# Interface replacements in a nanobody against a MORN repeat-containing protein

The target is a MORN repeat-containing protein from Verrucomicrobiae.

Target sequence: MHHQRGSKSKVRCLRLVRFADIELRNAIGLALDNPSSIDFFDCLSYFKKEKAPFTGRAQGLDLEGNVMAEGFFVEGRPEGRWTRWHDNGYKREEFLITNGECCYVRHWDESGTSI

Starting nanobody (the binder, numbered sequentially rather than by an antibody scheme): QVQLVESGGGPVEAGGSLRLSCAASGRINKILNLAWFRQAPGKEREFLSVLQFMTGRISIADSVKGRFTMSRDPAKITVYLQMNGLKPEDTAVYYCAAGSRVNTLAIDNERAYNDWGQGTQVTVSS

The predicted pose of the binder on its target:
Amino acid sequence: MHHQRGSKSKVRCLRLVRFADIELRNAIGLALDNPSSIDFFDCLSYFKKEKAPFTGRAQGLDLEGNVMAEGFFVEGRPEGRWTRWHDNGYKREEFLITNGECCYVRHWDESGTSI
Amino acid sequence: QVQLVESGGGPVEAGGSLRLSCAASGRINKILNLAWFRQAPGKEREFLSVLQFMTGRISIADSVKGRFTMSRDPAKITVYLQMNGLKPEDTAVYYCAAGSRVNTLAIDNERAYNDWGQGTQVTVSS
């Protein structure tokens, strides 16, 4: 790509949504309250009523609006670093997700001490 | 392997309360979900509640919503089931279960859980 032709590409911003607005759907795209079939183990995450799986950031907030959880989705699957916090703002958990699978989770208590 | 140890069960009179505990140890670095189930004599295992660690979300089965609540210890990998207004039909063995599934609708299905405690007996008398 020839950058010197006088323009810079804008940096793409990822969407930021709430976990409360993310829903899981099975392979045929249905959201169910109480799934009972094996098909519901291979789900993708969607924002609200959108037809494409969600890509972007998601946050969980407490009642005061503080961020208590944050993570990323790529094409409906959790990916990368996911973080949860204690009420005092210290990290509570940190997850590393690669290819839709958890590589590990770290836990800390409210004093910041590893569990 | 993950070890799960339930405690806090026992006899209780109808209308009473109990708090169950489930302590997780061992290979806890893969646990994404901790759940409570119960099994009454002659019945299938029943989902009660789950904590999903990635989001902090707690889900409670409709059958016990309003009477049972789930919480987590801030200092250790331990979850609690507070059971209020106990009835004779709550008599069962109560199990803690651990799972590592990501993005599944089957979180209330026992097949989502690979590690199970031995259970603690709750007996509610009339």
């Amino acid at each position: 790509m020839h950058h010197q032709r006088g323009s810079k590409s804008k940096v793409r911003c990822l969407r930021l949504v709430r976990f409360a607005d993310i829903e899981l759907r099975n392979a045929i795209g249905l959201a169910l309250d109480n799934p009972s079939s094996i098909d519901f183990f291979d789900c993708l995450s969607y924002f609200k009523k959108e037809k494409a799986p969600f890509t972007g950031r998601a946050q969980g907030l407490d009642l005061e609006g503080n961020v208590m959880a944050e993570g990323f989705f790529v094409e409906g699957r959790p990916e990368g670093r996911w973080t949860r916090w204690h009420d005092n703002g210290y990290k509570r958990e940190e997850f590393l997700i690669t290819n839709g699978e958890c590589c590990y989770v770290r836990h800390w208590d409210e004093s910041g001490t590893s569990i | 392997q993950v070890q799960l140890v339930e405690s806090g069960g026992g006899p209780v009179e109808a209308g009473g309360s109990l708090r169950l505990s489930c302590a997780a140890s061992g290979r806890i670095n893969k646990i994404l979900n901790l759940a409570w189930f119960r099994q009454a004599p002659g019945k299938e295992r029943e989902f009660l509640s789950v904590l999903q660690f990635m989001t902090g979300r707690i889900s409670i089965a409709d059958s016990v919503k309003g009477r049972f609540t789930m919480s987590r210890d801030p200092a250790k990998i331990t979850v609690y089931l507070q059971m209020n207004g106990l009835k004779p039909e709550d008599t069962a063995v109560y199990y803690c279960a651990a799972g590592s599934r990501v993005n599944t609708l089957a979180i209330d299905n026992e097949r989502a859980y690979n590690d199970w405690g031995q259970g603690t007996q709750v007996t509610v008398s009339s």

All structures and binding effects described here are computational predictions, not laboratory measurements.

## Trial 1

Arg57Met, Asn103Met and Thr104Phe together leave predicted binding about level with the starting design, which remains the reference. In CDR3, binder Asn103 packs against target Leu24 and Pro78 and hydrogen-bonds to Ser45 and the Gly76 backbone, whereas Met103 finds no lasting partner. Binder position 104 trades target Phe40 and Phe41 for Pro78, and CDR2 position 57 stays unengaged. The pose shifts, which may offset the losses.

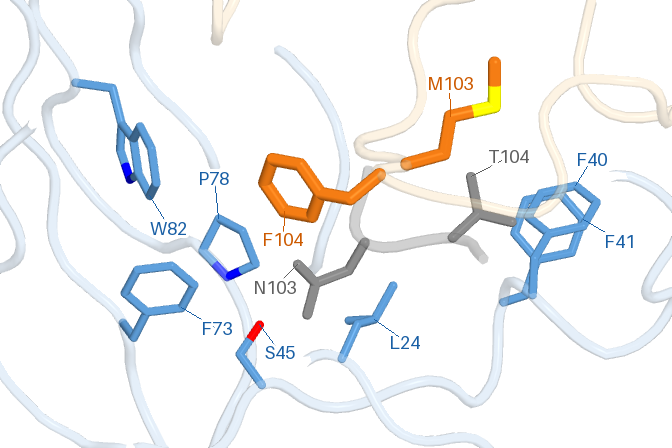
Asn103Met and Thr104Phe, with old side chains gray, new ones orange, and target residues including Phe40, Ser45 and Pro78 blue. The close-ups each come from a single predicted structure, whose polar contacts are dashed; the description keeps to bonds found in a majority of the models.

## Trial 2

With Phe53Gln, Arg101Val and Val102Phe, predicted binding is much weaker. In the reference, binder Phe53 in CDR2 rests on target Phe95, while CDR3 residues Arg101 and Val102 meet target Phe41 and Pro78, respectively. The variant cannot be placed reliably, so its contacts offer no explanation, and it is discarded.

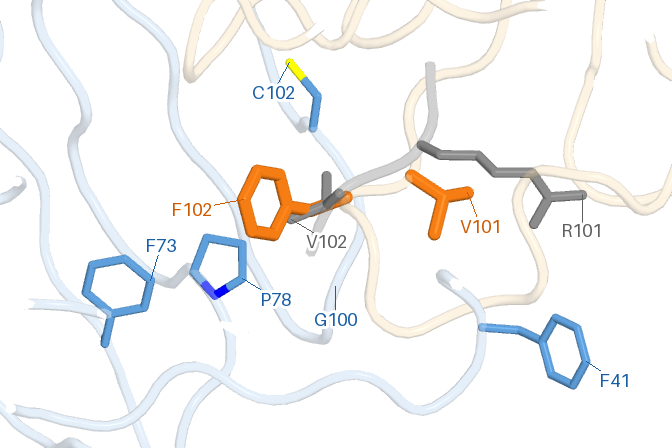
Val102Phe and Arg101Val with target Phe41, Pro78 and Gly100.

## Trial 3

The combination of Gly56Lys, Asn103Gly and Leu105Ile is computed to be highly unfavorable and is dropped. No dependable binding geometry emerges. Binder Gly56 lies near target Arg84, which could repel a lysine. The CDR3 replacements also remove the hydrogen-bonding Asn103 side chain and reshape Leu105, which sits among target Leu24, Arg25, Phe40 and Cys43. Any of these could contribute.

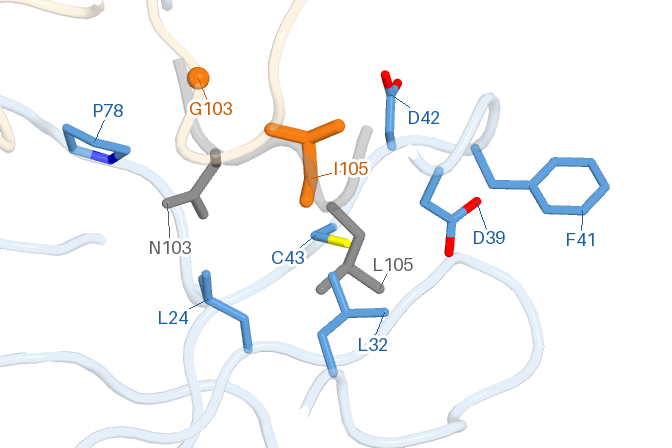
Asn103Gly and Leu105Ile with target Leu24, Cys43 and Pro78.

## Trial 4

Arg57Phe, Val102His and Asp108Gly have a negative predicted effect, so the reference stands. Binder His102 keeps valine's contact with target Pro78 and adds a backbone hydrogen bond to target Gly100. Binder positions 57 and 108 have no consistent partner before or after. Elsewhere, binder Met54 reaches target Pro78 while binder Lys30 leaves target Cys103. These mixed changes do not explain the decline.

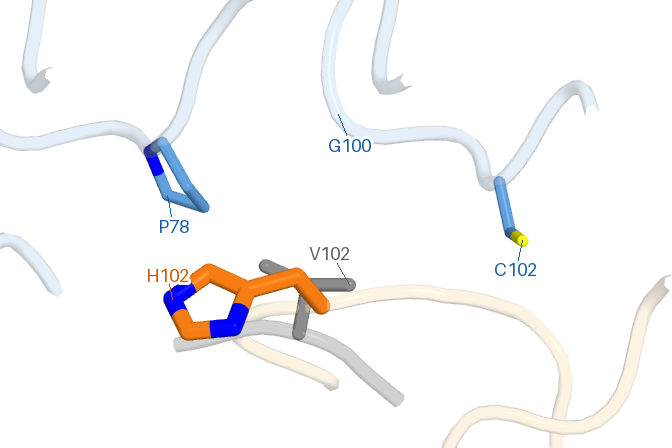
Val102His with target Pro78, Gly100 and Cys102.

## Trial 5

The CDR3 replacements Thr104Ala, Asp108Tyr and Arg111Leu are predicted to be harmful and are not kept. Binder Ala104 loses threonine's hydrogen bond to the target Phe40 backbone and its packing against Phe41, a ring that binder position 111 also stops grazing. Binder Tyr108 newly meets target Pro35 and Ile38, and binder Asn109 meets target Phe41, but this added packing apparently does not compensate.

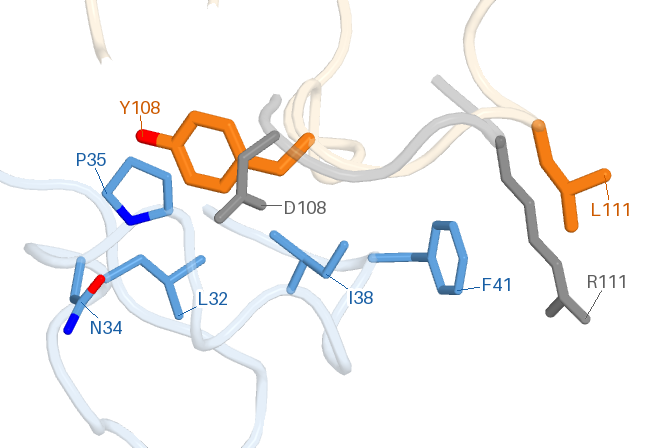
Asp108Tyr and Arg111Leu with target Pro35, Ile38 and Phe41.

## Trial 6

Phe53Leu, Gly56Asp and Asp108Asn are predicted to be harmless but bring no clear gain, leaving the reference in place. Binder Asp56 forms salt bridges with target Arg84 and Arg92, which glycine cannot, and binder Asn108 engages target Pro35 and Ser36. Binder Leu53 still contacts target Phe95, while the backbone hydrogen bond to target Arg84 passes from binder position 53 to 54. Better charge pairing may be cancelled by loss of the aromatic ring.

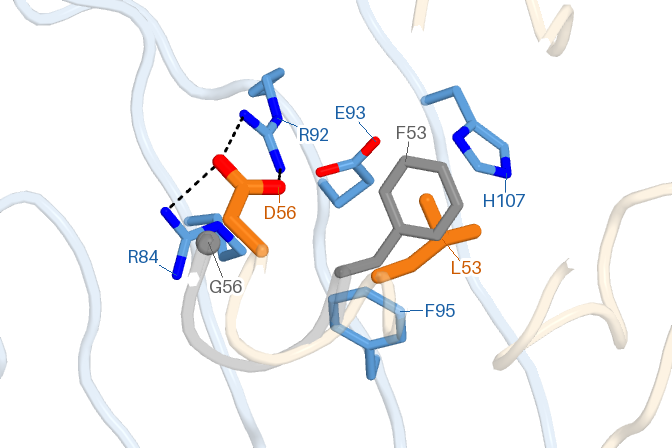
Phe53Leu and Gly56Asp with target Arg84, Arg92 and Phe95.

## Trial 7

Met54Leu alone makes predicted binding stronger, and this design becomes the reference. The CDR2 methionine lies on a hydrophobic patch formed by target Trp82, Phe95 and Ile97. Leucine keeps these partners and adds target Pro78. Its branched, less flexible side chain probably fits the shape of this surface more closely.

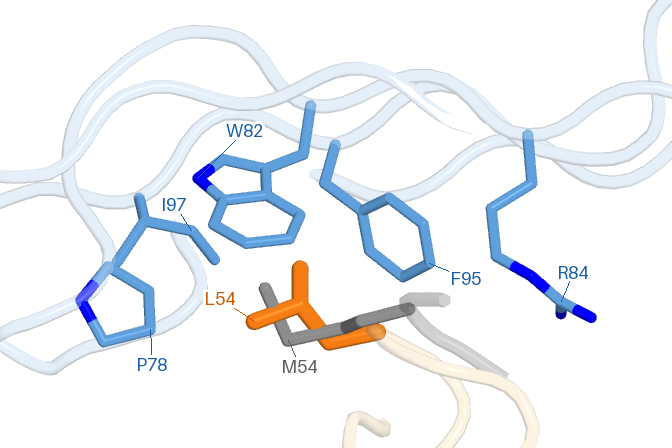
Met54Leu with target Pro78, Trp82, Phe95 and Ile97.

## Trial 8

For Ile28Thr, Lys30Asn and Phe53Met, the predicted effect is strongly negative, and the reference is retained. In CDR1, Ile28 originally brushes target Val105 and Ile115, and Lys30 leans on target Cys103. Binder Phe53 lies against target Phe95 and His107. Disturbed packing along these target strands is a plausible cause, but the variant's placement is too uncertain to tell.

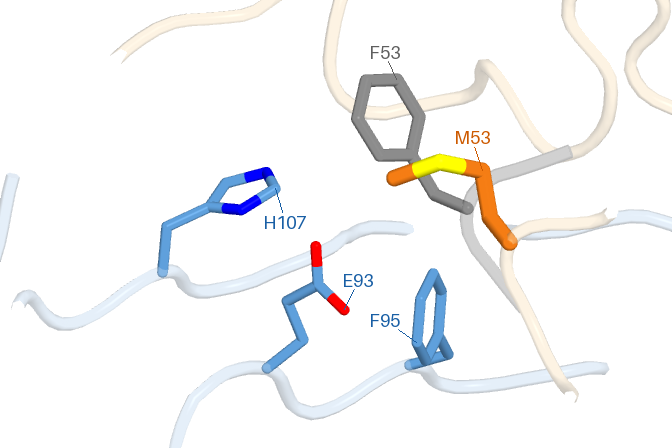
Phe53Met with target Glu93, Phe95 and His107.

## Trial 9

Gly56Asp, Ser100Asn and Thr104Gly are computed to be favorable, and all enter the reference. Binder Asp56 packs against target Arg84 and forms a salt bridge with Arg92. Target Arg84 also gains a hydrogen bond to the binder Leu54 backbone and is no longer near the like charge of binder Arg72.

Binder Asn100 keeps serine's backbone pairing with target Cys102 but loses the hydrogen bond to target Glu101, and binder position 104 remains marginal. Aspartate is the likeliest contributor, although this trial does not isolate it.

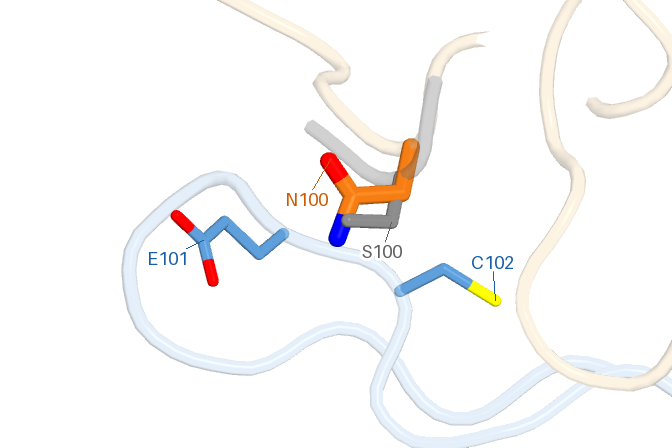
Ser100Asn with target Glu101 and Cys102.

## Trial 10

After Leu54Ile, Asp56Glu and Ile107Thr, predicted binding is far weaker, and none is kept. Binder Ile54 holds target Trp82 and Ile97 but loses Pro78 and Phe95. The longer binder Glu56 pairs with target Arg84 and Arg92, yet also approaches the negative target Glu93. Binder position 107 moves from target Ile38 to Phe41. Altered branching and charge repulsion may both be costly, even in conservative replacements.

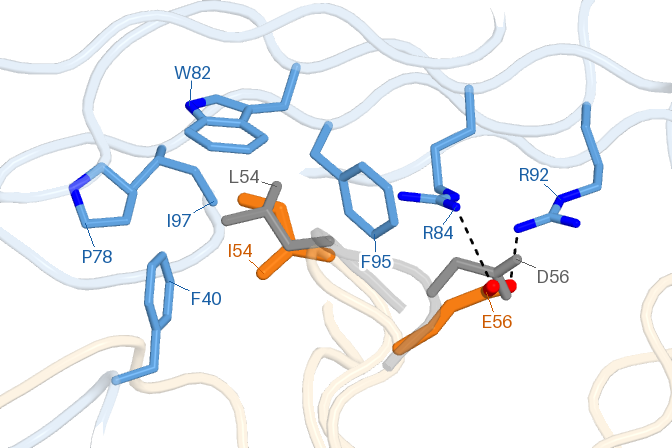
Leu54Ile and Asp56Glu with target Trp82, Arg84, Arg92 and Phe95.

## Trial 11

Phe53Arg, Asn103Ser and Ala106Ser are predicted to be very harmful and are rejected. Binder Arg53 stays on target Phe95, hydrogen-bonds to His107 and forms a salt bridge with Glu93. However, binder Arg72 loses its own bridge to that glutamate, suggesting competition, and binder Leu32 and Leu54 lose their links to target Ile97 and Arg84, respectively. Binder Ser103 retains contact with target Arg77, and binder Ser106 gains a hydrogen bond to target Asp42.

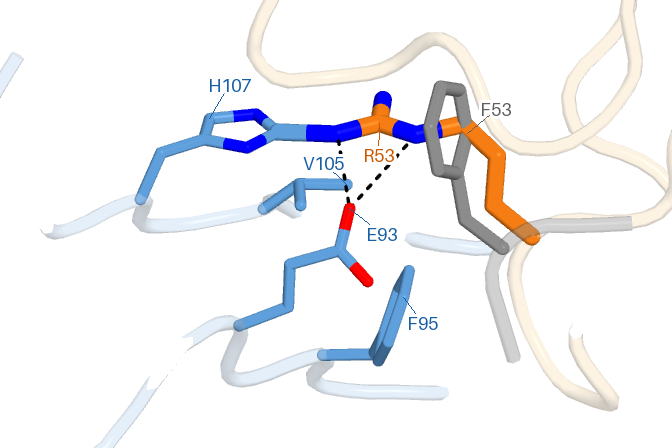
Phe53Arg with target Glu93, Phe95 and His107.

## Trial 12

With Val102Thr, Gly104Thr and Leu105Gly, predicted binding is essentially unchanged, and the reference stays. Binder Thr102, similar in shape to valine, preserves the contacts with target Pro78, Ile97 and Gly100 and adds a side-chain hydrogen bond to the Gly100 backbone. Binder Thr104 has no stable partner, while binder position 105 exchanges packing against target Phe41 for a backbone hydrogen bond to Asp42. These changes appear to balance.

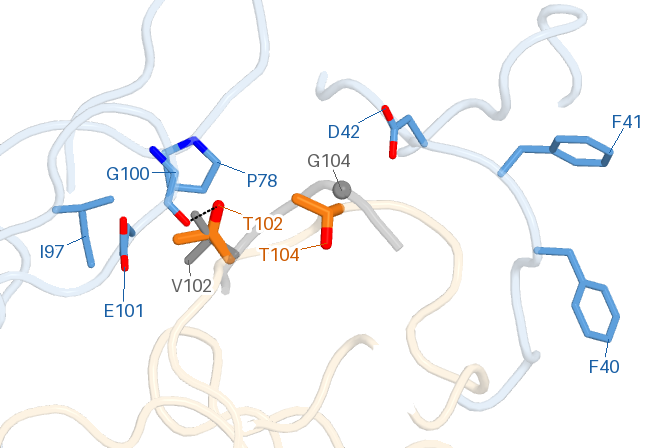
Val102Thr and Gly104Thr with target Phe41, Pro78, Ile97 and Gly100.

## Trial 13

Ile28Leu, Asn103Phe and Ile107Phe are computed to be unfavorable and are set aside. Binder Phe103 extends its contact from target Arg77 to include Asn99 and Gly100, binder position 107 leaves target Ile38 for Phe40, and binder Leu28 stays peripheral. Other contacts appear, including a salt bridge between binder Asp56 and target Arg84, but binder Leu32 loses target Ile97. The bulky rings may disturb the fit, although the contacts give no clear cause.

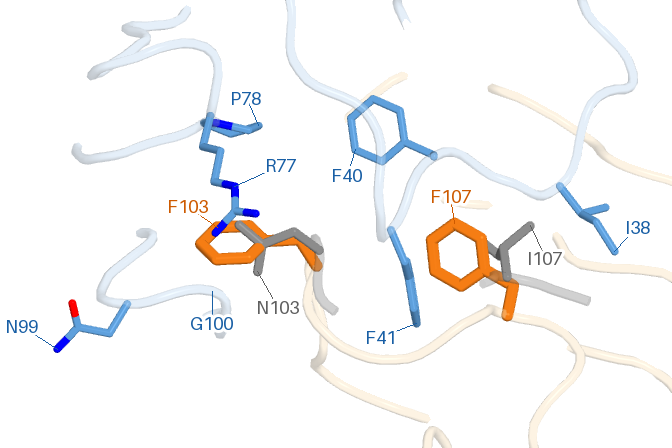
Asn103Phe and Ile107Phe with target Ile38, Phe40, Arg77 and Asn99.

## Trial 14

Gln52Arg, Phe53Leu and Val102Ile have a large negative predicted effect and are not adopted. Binder Arg52 presses against target Phe40 and Phe41, where glutamine only skims Phe40, and binder Ile102 reproduces valine's contacts. Binder Leu53 keeps target Phe95 but loses His107, and framework Ile77 loses target Ile115. Because Phe53Leu is tolerated in trial 6, either its cost depends on context or the other replacements contribute.

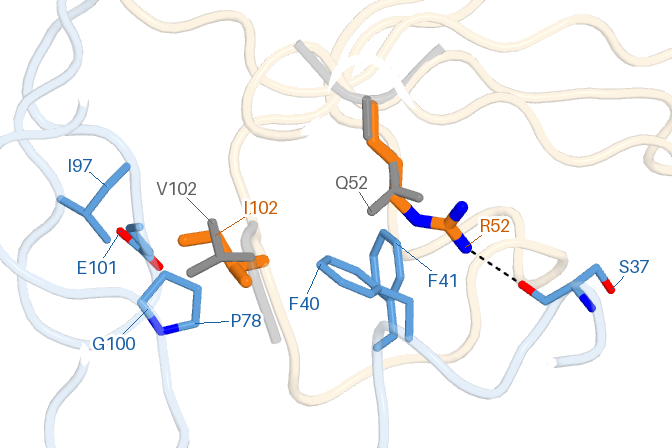
Val102Ile and Gln52Arg with target Phe40, Phe41, Pro78 and Ile97.

## Trial 15

Asn29Ser, Leu32Met and Gly104Asn make predicted binding weaker, so the reference is unchanged. Binder Ser29 preserves the backbone pairing with target Val105, binder Asn104 only grazes target Cys43, and binder Lys30 gains a hydrogen bond to the target Cys102 backbone. In CDR1, Met32 retains target Phe95 and Cys102 but lacks leucine's contact with Ile97. Poorer coverage of this hydrophobic patch may account for the result.

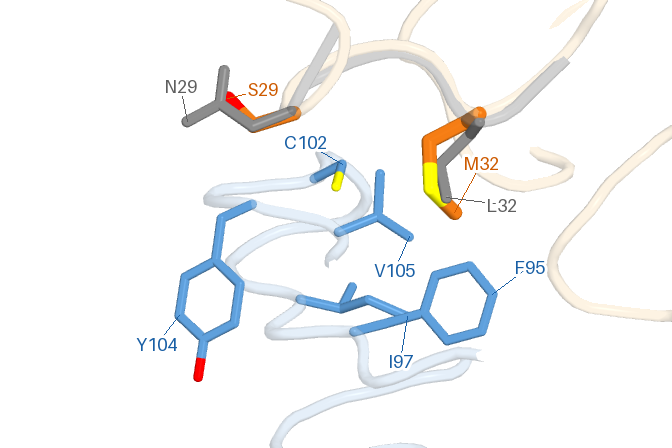
Leu32Met and Asn29Ser with target Phe95, Ile97, Cys102 and Val105.

## Trial 16

The CDR3 replacements Leu105Glu, Ala106Ser and Ile107Leu are predicted to be helpful and define a new reference. Binder Glu105 largely withdraws from target Phe41, while binder Leu107 covers that ring as well as target Ile38. Binder Ser106 hydrogen-bonds to target Asp42, which alanine's side chain cannot do.

Elsewhere, binder Phe47 meets target Ile38, binder Arg57 bonds to the target Pro35 backbone, and binder Asp56 adds a salt bridge to target Arg84, which loses its bond to the binder Leu54 backbone. Together the replacements seem to seat the binder better around the target's short helix.

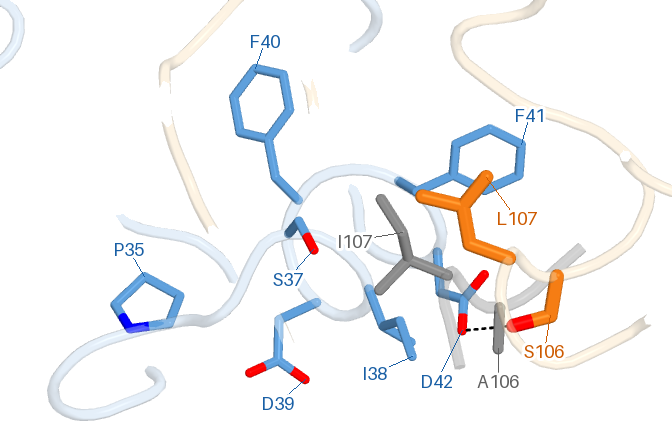
Ile107Leu and Ala106Ser with target Ile38, Phe41 and Asp42.

## Trial 17

Ile58Ser has a neutral predicted effect and is not carried forward. Both versions of this CDR2 residue pair with target Ser37 through a hydrogen bond between backbones. That interaction does not involve the side chain, which probably explains why a small polar residue serves about as well as a larger hydrophobic one.

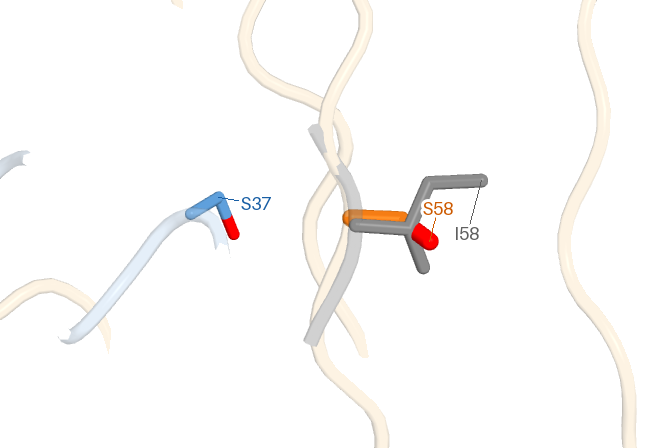
Ile58Ser with target Ser37.

## Trial 18

Asp56Gly, which restores the starting residue, is computed to be unfavorable, so aspartate stays. Glycine loses the salt bridges to target Arg84 and Arg92, and binder Arg72 again lies near the like charge of Arg84. Binder Arg57 and Ser59 lose some contacts around target Ser37 and Ile38, although binder Phe53 gains a backbone hydrogen bond to target Arg84. This single replacement isolates the benefit of aspartate, plausibly that of offsetting a cluster of positive charges.

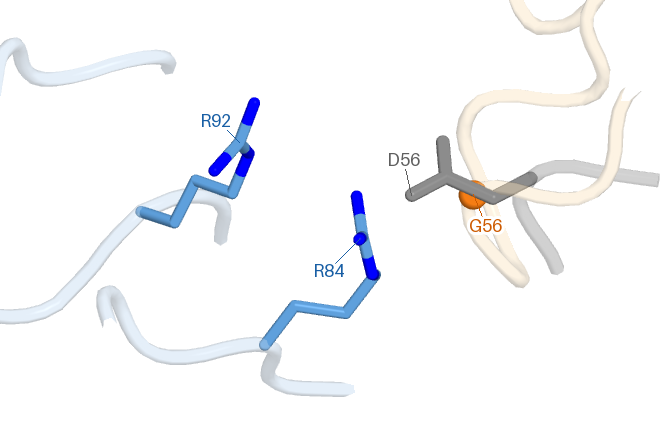
Asp56Gly with target Arg84 and Arg92.

## Final design and target preferences

The best design is that of trial 16, with predicted binding far stronger than at the start. It carries Met54Leu, Gly56Asp, Ser100Asn, Thr104Gly, Leu105Glu, Ala106Ser and Ile107Leu, and its interface is modelled with confidence.

Final sequence: QVQLVESGGGPVEAGGSLRLSCAASGRINKILNLAWFRQAPGKEREFLSVLQFLTDRISIADSVKGRFTMSRDPAKITVYLQMNGLKPEDTAVYYCAAGNRVNGESLDNERAYNDWGQGTQVTVSS

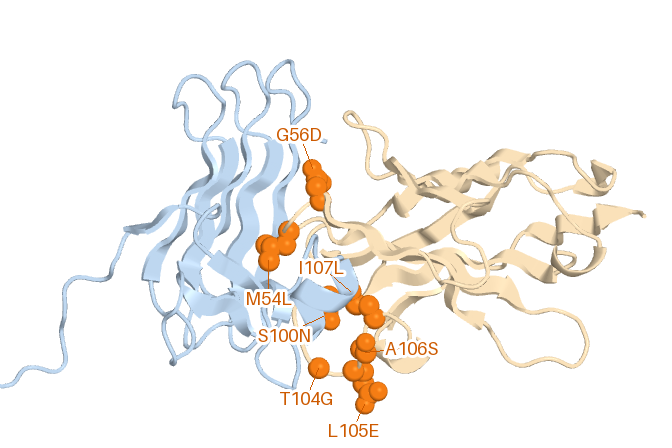
The whole final complex, with the target pale blue, the binder pale orange and side chains that differ from the start as orange spheres.

The predictions favor closely fitted hydrophobic side chains over target Pro78, Trp82, Phe95 and Ile97. Leucine at binder position 54 has the most direct support. Binder Leu32, Phe53 and Val102 complete this cover, although they are only varied alongside other replacements. Next to the patch, target Arg84 and Arg92 favor a short acidic side chain, aspartate, at binder position 56.

At the target helix, the predictions favor aliphatic packing on Ile38 and Phe41 together with a small hydrogen-bond donor facing Asp42, supplied by binder Leu107 and Ser106. Backbone hydrogen bonds join binder positions 29, 58, 100 and 102 to target Val105, Ser37, Cys102 and Gly100, respectively, and binder position 58 accepts either isoleucine or serine.

The predictions disfavor combinations that put positive charge at binder position 53 or 56, bring an acid close to target Glu93, or uncover target Phe95 or Ile97. Additional contacts are not enough by themselves, as several variants gain them while predicted binding weakens.